Interviewer: The target is a carrier domain-containing protein from Bacteroidales: METKVLDILKDVFELDVVDESCSQENCAAWDSMGQLNLVAELEDIFDVSLEPEEIGSMKSYEDIVRILKSKGVE

The starting design is a 72-residue minibinder: SLRREARRVLLAALREAEETGRDVTAEYRGGGRRFRFTFEPPAPDMTPEEYIIRYYALLRERIEFILERLAQ

Computed backbone of the complex, before any changes:
């Protein structure tokens, strides 16, 4: 799961390098449009449905992993 | 996948509307059919929360419409 999340972040935000420190604070491409695109990719690849509250709290790699685990993704 | 392709087309139109401040009509073609959806630009003072609530719902609705029509 974690490797796929890093790949998604890299692809959606067009990053040269990505690691577990990735967050809205250090990634300029992670704006509101980027958040929409990120959520859509996560739902598609992991076959989950994210609620607006979960989307609003999703601000870092760690948040993504935490939320996906709460959805049963391993 | 059809879902990912439709999403990319719709998001490109929304990005253009956001950048230009003008309505942009997306056109998606599939299965011998043509789908058009117009995106209004987000208000300059729209909060990130308001943006997600409005455009996520709109994006999801339009993608599902496309997929449902192509599935028949």
């Amino acid at each position: 799961m974690e490797t796929k999340v890093l790949d998604i972040l890299k692809d959606v935000f067009e990053l040269d390098v990505v690691d577990e420190s990735c967050s809205q604070e250090n990634c300029a491409a992670w704006d509101s449009m980027g958040q929409l695109n990120l959520v859509a990719e996560l739902e598609d690849i992991f076959d989950v449905s994210l609620e607006p509250e979960e989307i609003g709290s999703m601000k870092s790699y760690e948040d993504i992993v935490r939320i996906l685990k709460s959805k049963g993704v391993e | 996948s059809l879902r990912r392709e439709a999403r990319r087309v719709l998001l490109a139109a929304l990005r253009e509307a956001e950048e230009t401040g003008r309505d942009v009509t997306a056109e998606y073609r599939g299965g011998g059919r043509r789908f058009r959806f117009t995106f209004e630009p987000p208000a300059p003072d729209m909060t990130p929360e308001e943006y997600i609530i409005r455009y996520y719902a709109l994006l999801r609705e339009r993608i599902e419409f496309i997929l449902e029509r192509l599935a028949q």

Where do they meet?

Designer: On a largely helical target surface, where hydrophobic Met33, Leu36 and Ile55 lie near acidic Glu41, Glu43 and Asp44. The binder's first helix offers salt bridges from Arg4 and Arg7, with packing from Leu11, Leu14 and Arg15. Its second contributes Tyr51, Ile52 and Tyr56. All structures and binding effects here are computed, not measured.

Interviewer: What does Arg7Gly + Arg15His do in round one?

Designer: It is predicted to be deleterious. Binder Arg7 normally pairs with target Glu41, while Arg15 rests against target Met33. The variant has no reliable placement, so its contacts are unknown. Glycine removes a side chain and may also loosen the helix.

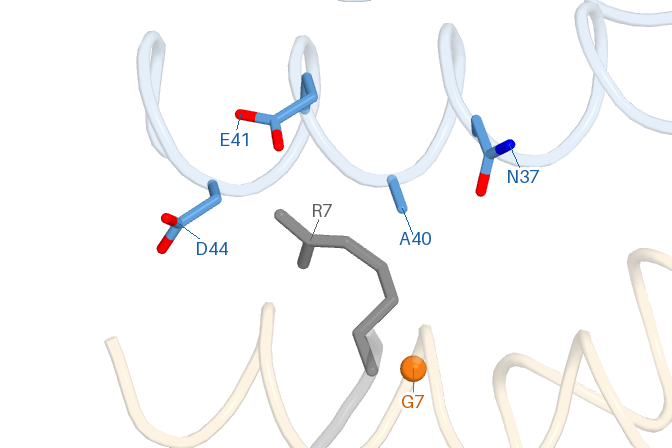
Arg7Gly, with the old side chain gray, the new residue orange, and target Asn37, Ala40, Glu41 and Asp44 blue. Throughout, dashed lines are the polar contacts of just the one model drawn; the discussion ignores those that don't recur across predictions.

Interviewer: And Ser1His + Arg3Asn + Leu11His?

Designer: That is far inferior by the score, and the binding geometry is uncertain. Binder Ser1 and Arg3 only graze target Asp44, whereas Leu11 sits against target Asn37. Replacing that leucine with a polar ring is a plausible cause, though not an isolated one.

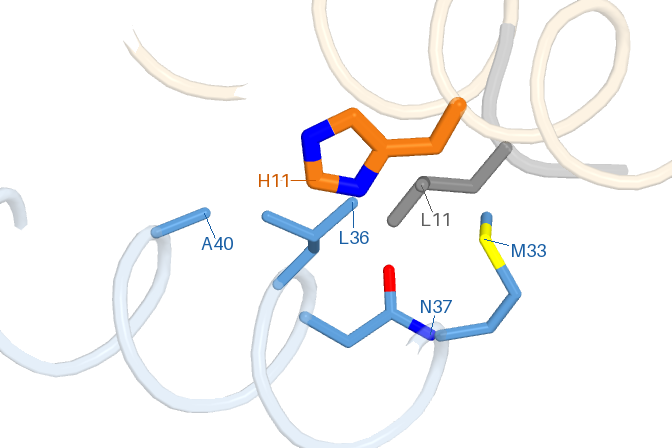
Leu11His beside target Met33, Leu36, Asn37 and Ala40.

Interviewer: What about Glu49Phe + Ile52Leu + Tyr56His?

Designer: The modelled interaction gets much stronger, making this the reference, the design that new substitutions build on and are compared with. In the binder's second helix, Phe49 reaches target Pro52 and Gly56, where glutamate had no lasting contact. Leu52 retains target Gln35, Leu36 and Ile55, and His56 preserves the hydrogen bond to target Glu43. Added hydrophobic coverage may help, but the three share the credit.

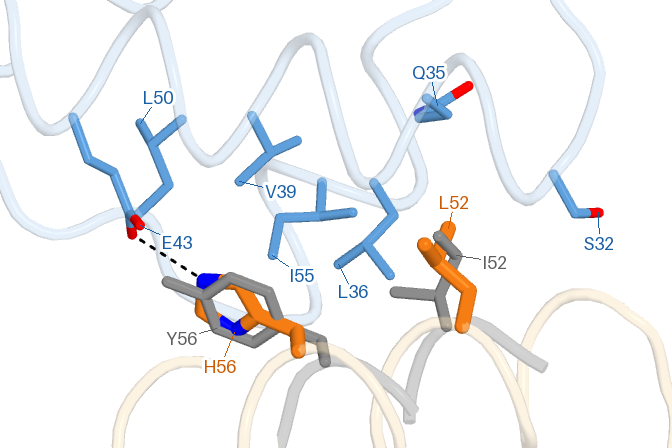
Tyr56His and Ile52Leu with target Gln35, Leu36, Val39, Glu43 and Ile55.

Interviewer: How does Leu14Phe + Leu52Trp + Tyr55Trp fare?

Designer: The calculation strongly disfavors it. In the reference, all three binder positions border target Leu36, with Leu52 and Tyr55 fitting closely. Larger rings could crowd that patch, although there is no dependable model of the new complex to confirm it.

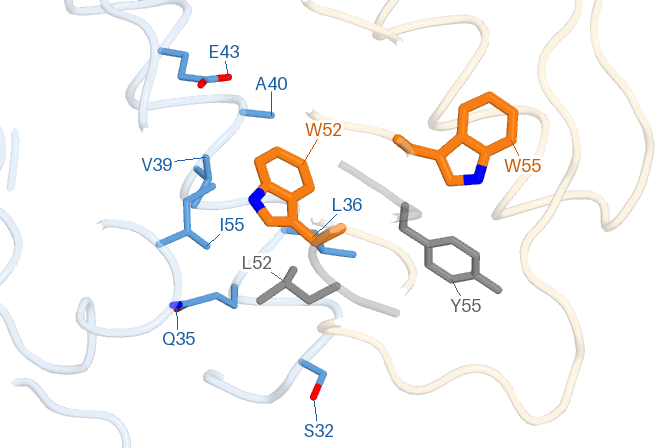
Leu52Trp and Tyr55Trp among target Gln35, Leu36, Val39 and Ile55.

Interviewer: Round five brings Arg7Met + Leu14Ala. What happens?

Designer: It is far superior by the score and becomes the reference. Binder Met7 gives up arginine's salt bridges and lies against target Ala40 and Asp44. Ala14 only brushes target Met33. Meanwhile, binder Arg4 gains a salt bridge to target Asp44, and Arg60 a hydrogen bond to the target's Leu50 backbone. Methionine may suit the small nonpolar spot while Arg4 handles the charge, but neither substitution is tested alone.

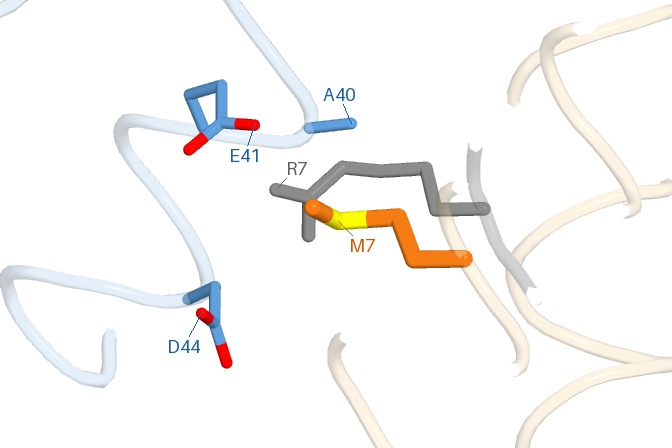
Arg7Met beside target Ala40, Glu41 and Asp44.

Interviewer: What follows from Arg3Met + Arg15His + His56Arg?

Designer: A much weaker modelled interaction. Binder Arg56 forms a salt bridge with target Glu43, but lacks histidine's packing against target Ile55. The binder also shifts, separating its Met7 from target Ala40 and its Leu11 from target Asn37. The new charge pair apparently cannot compensate.

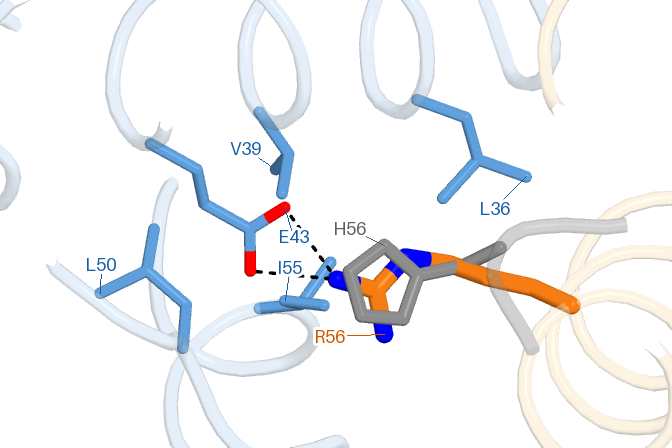
His56Arg with target Leu36, Val39, Glu43, Leu50 and Ile55.

Interviewer: And Pro48Asp alone?

Designer: It is predicted to be strongly deleterious. Either residue just skims target Ser32, though binder Tyr55 loses contact with target Met33. The contacts explain little of so large an effect. Perhaps proline helps position the beginning of the second helix.

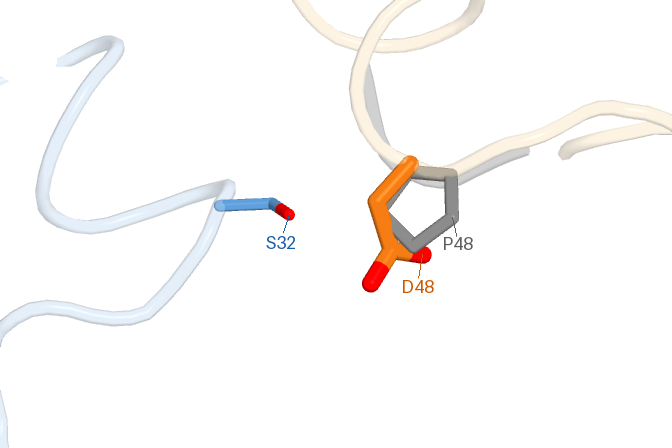
Pro48Asp near target Ser32.

Interviewer: What about Leu52Phe + Tyr55Phe + Arg60Trp?

Designer: This is far inferior by the score, with no trustworthy docking arrangement. Tryptophan cannot reproduce binder Arg60's salt bridge to target Glu43, and phenylalanine may fit poorly where Leu52 nestles between target Leu36 and Ile55. Their effects cannot be separated from losing Tyr55's hydroxyl.

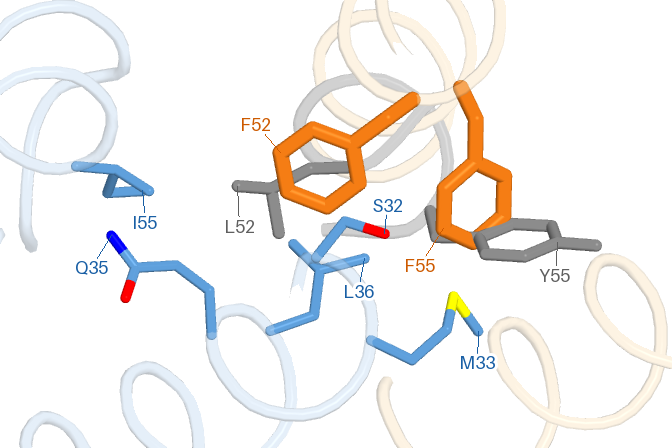
Leu52Phe and Tyr55Phe beside target Met33, Gln35, Leu36 and Ile55.

Interviewer: How does Arg3Tyr + Phe49Gln compare?

Designer: It is strongly disfavored by the calculation. Binder Tyr3 adds packing against target Ala40 and Asp44 and a hydrogen bond to target Glu43. However, Gln49 scarcely reaches target Gly56, which phenylalanine covered, and binder Tyr55 leaves target Leu36. Glycine exposes backbone that a flat ring can lie on, so losing the ring may outweigh the additions.

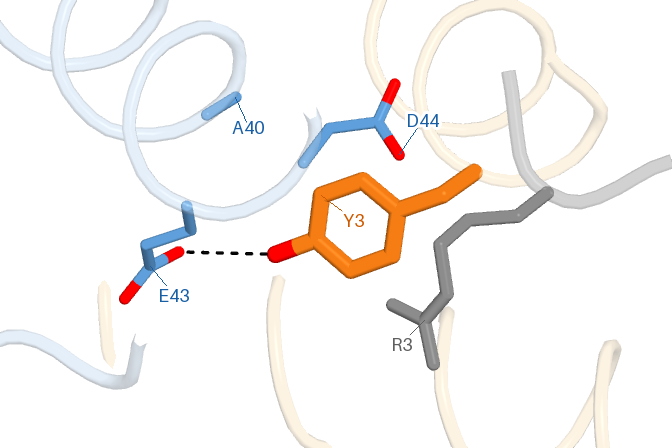
Arg3Tyr with target Ala40, Glu43 and Asp44.

Interviewer: And Ala14Ser + Phe49Tyr in round ten?

Designer: The modelled interaction gets much weaker. Each substitution adds a hydroxyl without changing its own contacts: Ser14 still grazes target Met33, and Tyr49 still covers target Gly56. Binder Tyr55, though, loses its packing against target Met33 and Leu36, which suggests an indirect disturbance.

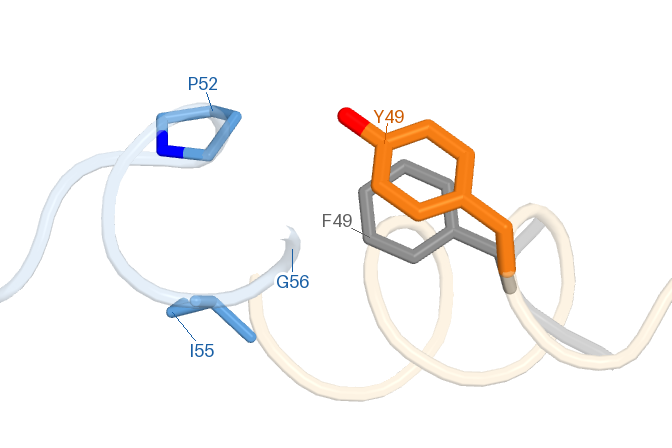
Phe49Tyr beside target Pro52, Ile55 and Gly56.

Interviewer: What does Leu11Gln + Ala14Phe + Ile53Leu do?

Designer: It is predicted to be highly deleterious, and its placement is unresolved. In the reference, Leu11 meets target Leu36 and Asn37, and Ile53 meets target Pro52 and Ile55. Polarity at binder position 11, bulk at 14 or altered branching at 53 could each spoil the fit.

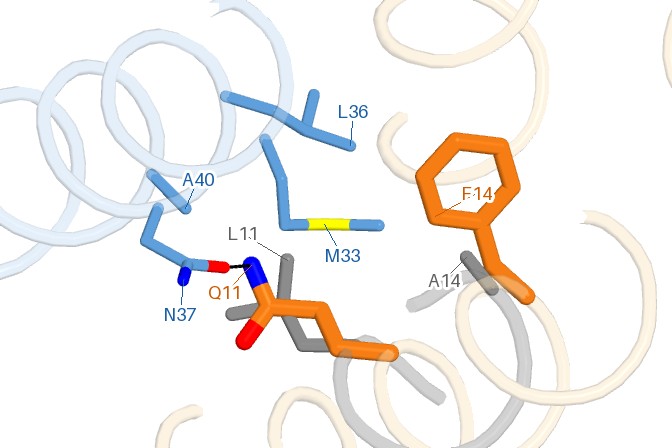
Leu11Gln and Ala14Phe with target Met33, Leu36, Asn37 and Ala40.

Interviewer: And Ile53Val by itself?

Designer: By the score, it is far inferior. Valine, one carbon smaller, keeps contact with target Pro52 but no longer reaches target Ile55. Binder Arg4 also loses its salt bridge to target Asp44, although Arg15 gains one to target Asp31. Isoleucine's extra reach seems to matter.

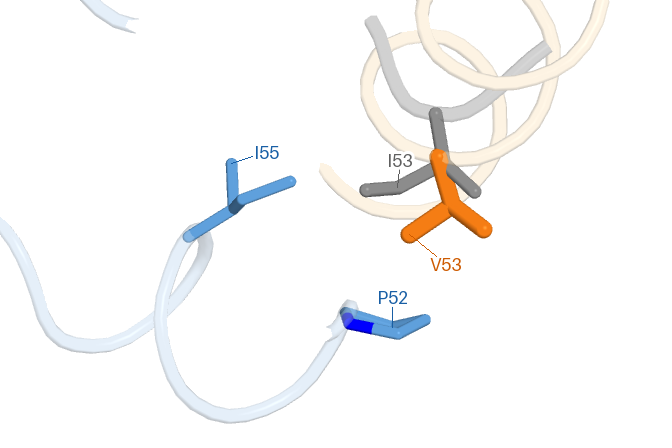
Ile53Val beside target Pro52 and Ile55.

Interviewer: What about Ala43Arg + Pro48Asp + Tyr55Phe?

Designer: The calculation disfavors it heavily. Binder position 43, in a loop, makes no stable target contact either way. Phe55 merely brushes target Leu36, whereas tyrosine lay against both that residue and target Met33. Since Pro48Asp carries a large predicted penalty alone, this does not establish that the hydroxyl is needed.

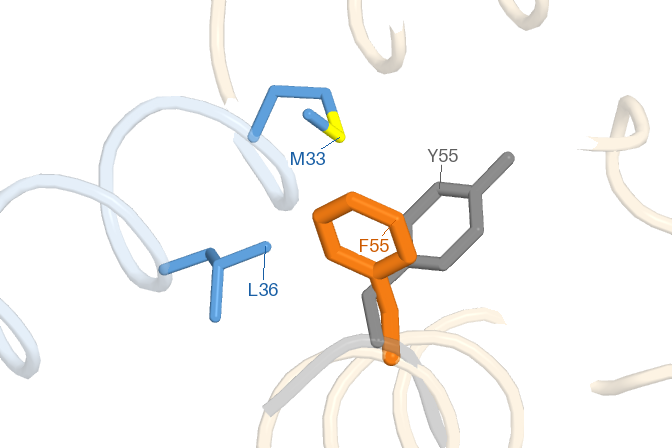
Tyr55Phe with target Met33 and Leu36.

Interviewer: How does Met7Ala + Leu52Ser fare?

Designer: The modelled interaction weakens greatly, and no convincing complex emerges. Both binder helices lose hydrophobic bulk: Met7 lay against target Ala40 and Asp44, and Leu52 against target Gln35, Leu36 and Ile55. Alanine and polar serine are probably too small to fill those spaces.

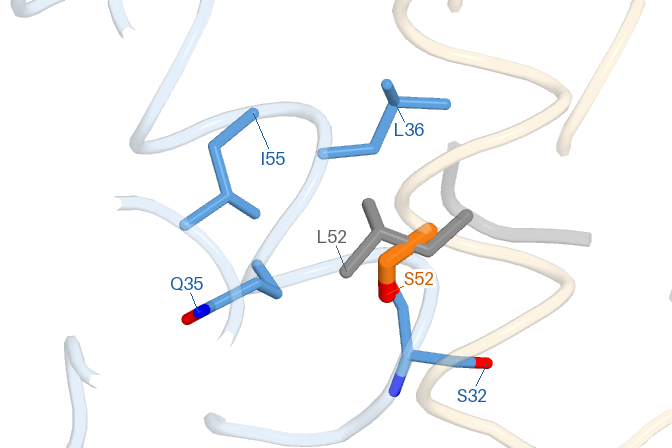
Leu52Ser among target Ser32, Gln35, Leu36 and Ile55.

Interviewer: What happens with Met46Glu?

Designer: It is predicted to be beneficial and joins the reference. Neither residue at this binder loop position holds a contact with the target, so the interface does not explain the gain. Glutamate may simply suit a solvent-facing loop better.

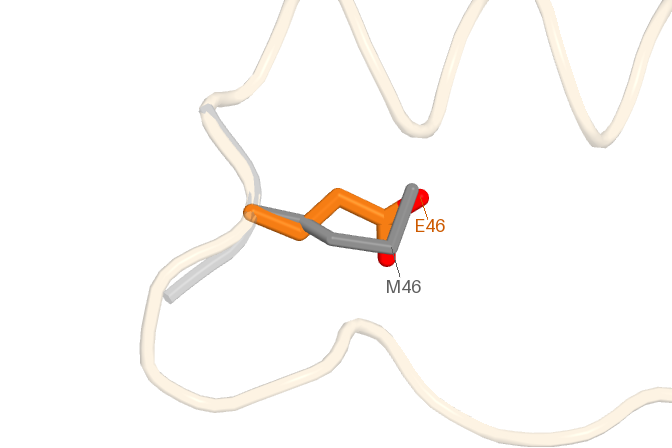
Met46Glu, with no target residue close enough to draw.

Interviewer: And Arg8Ala + Gly30Ala?

Designer: That is predicted to be about neutral, so the reference stands. Binder position 8 in the first helix and position 30 in the first strand have no persistent target contacts before or after, consistent with their tolerating the change.

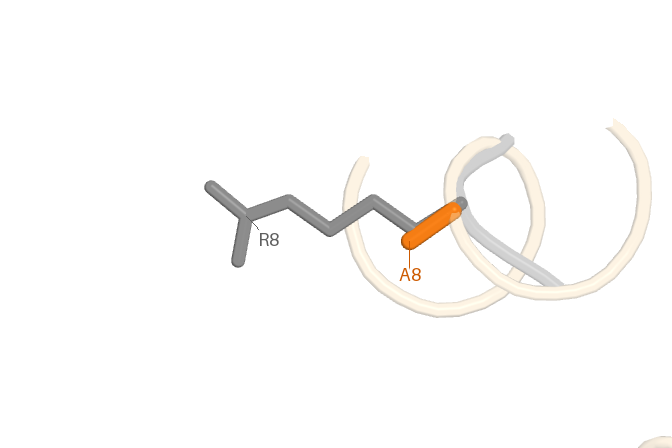
Arg8Ala, with no target residue within drawing range.

Interviewer: What does Glu18Tyr do?

Designer: It is strongly disfavored by the calculation. Tyrosine leans on target Met33 from the first helix, as glutamate did. But binder Tyr51 loses target Ser32, and Tyr55 loses target Met33. The larger ring may disturb how the two helices share this patch.

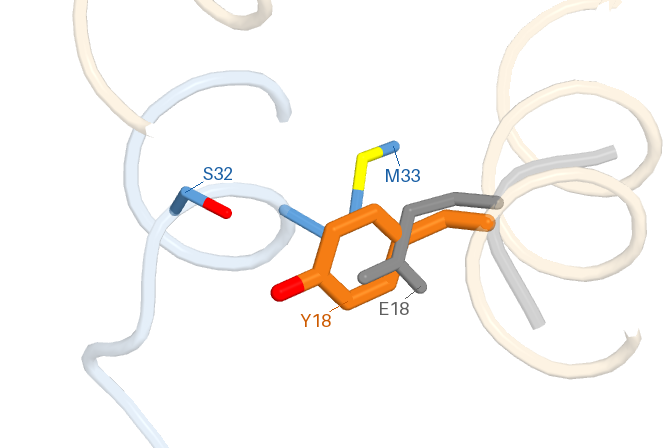
Glu18Tyr beside target Ser32 and Met33.

Interviewer: And Arg3Tyr on its own?

Designer: It is inferior by the score and is not kept. Tyrosine sits against target Asp44, which arginine only grazed, yet it removes a positive charge near an acidic surface. That may cost more than the closer contact returns, and could also contribute to round nine's result.

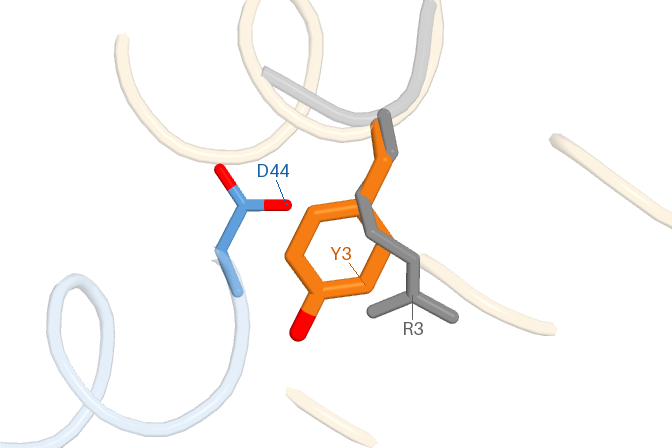
Arg3Tyr near target Asp44.

Interviewer: Which design comes out best overall?

Designer: The one carrying Arg7Met + Leu14Ala + Met46Glu + Glu49Phe + Ile52Leu + Tyr56His. It is far superior to the start by the score, with a confidently predicted interface. Its sequence is: SLRREAMRVLLAAAREAEETGRDVTAEYRGGGRRFRFTFEPPAPDETPFEYLIRYHALLRERIEFILERLAQ

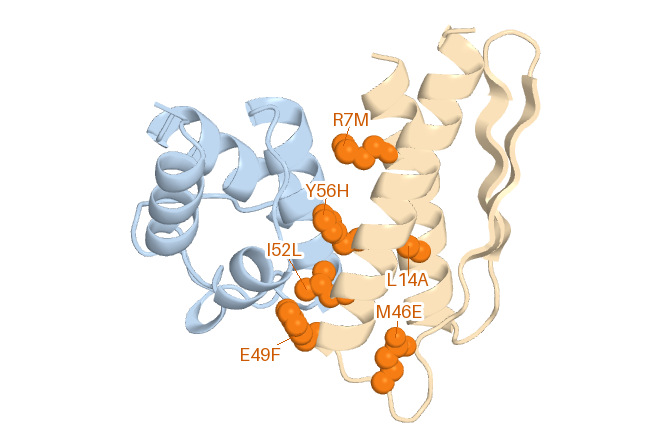
The whole final complex, with the target pale blue, the binder pale orange, and side chains that differ from the start as orange spheres.

Interviewer: What does this target want from a binder?

Designer: The predictions favor a closely fitted hydrophobic center. Binder Leu52 and Ile53 cover target Leu36, Pro52 and Ile55, while Phe49 lies over target Gly56. Binder Tyr51 and Tyr55 meet target Met33, along with Arg15 and Glu18, with a small alanine nearby at 14. The binder's nonpolar Leu11 and Met7 extend the packing toward target Asn37 and Ala40.

Around that center, they favor partners for the acids: binder Arg4 for target Glu41 and Asp44, and binder His56 and Arg60 for target Glu43.

Single substitutions argue against shortening binder Ile53, replacing Pro48 with aspartate, or putting tyrosine at 3 or 18. Combined ones suggest, less directly, avoiding aromatic or small polar residues at 52, polar groups at 11 and 49, very small residues at 7, and arginine at 56. In these predictions, an added contact seldom helps if existing packing is lost with it.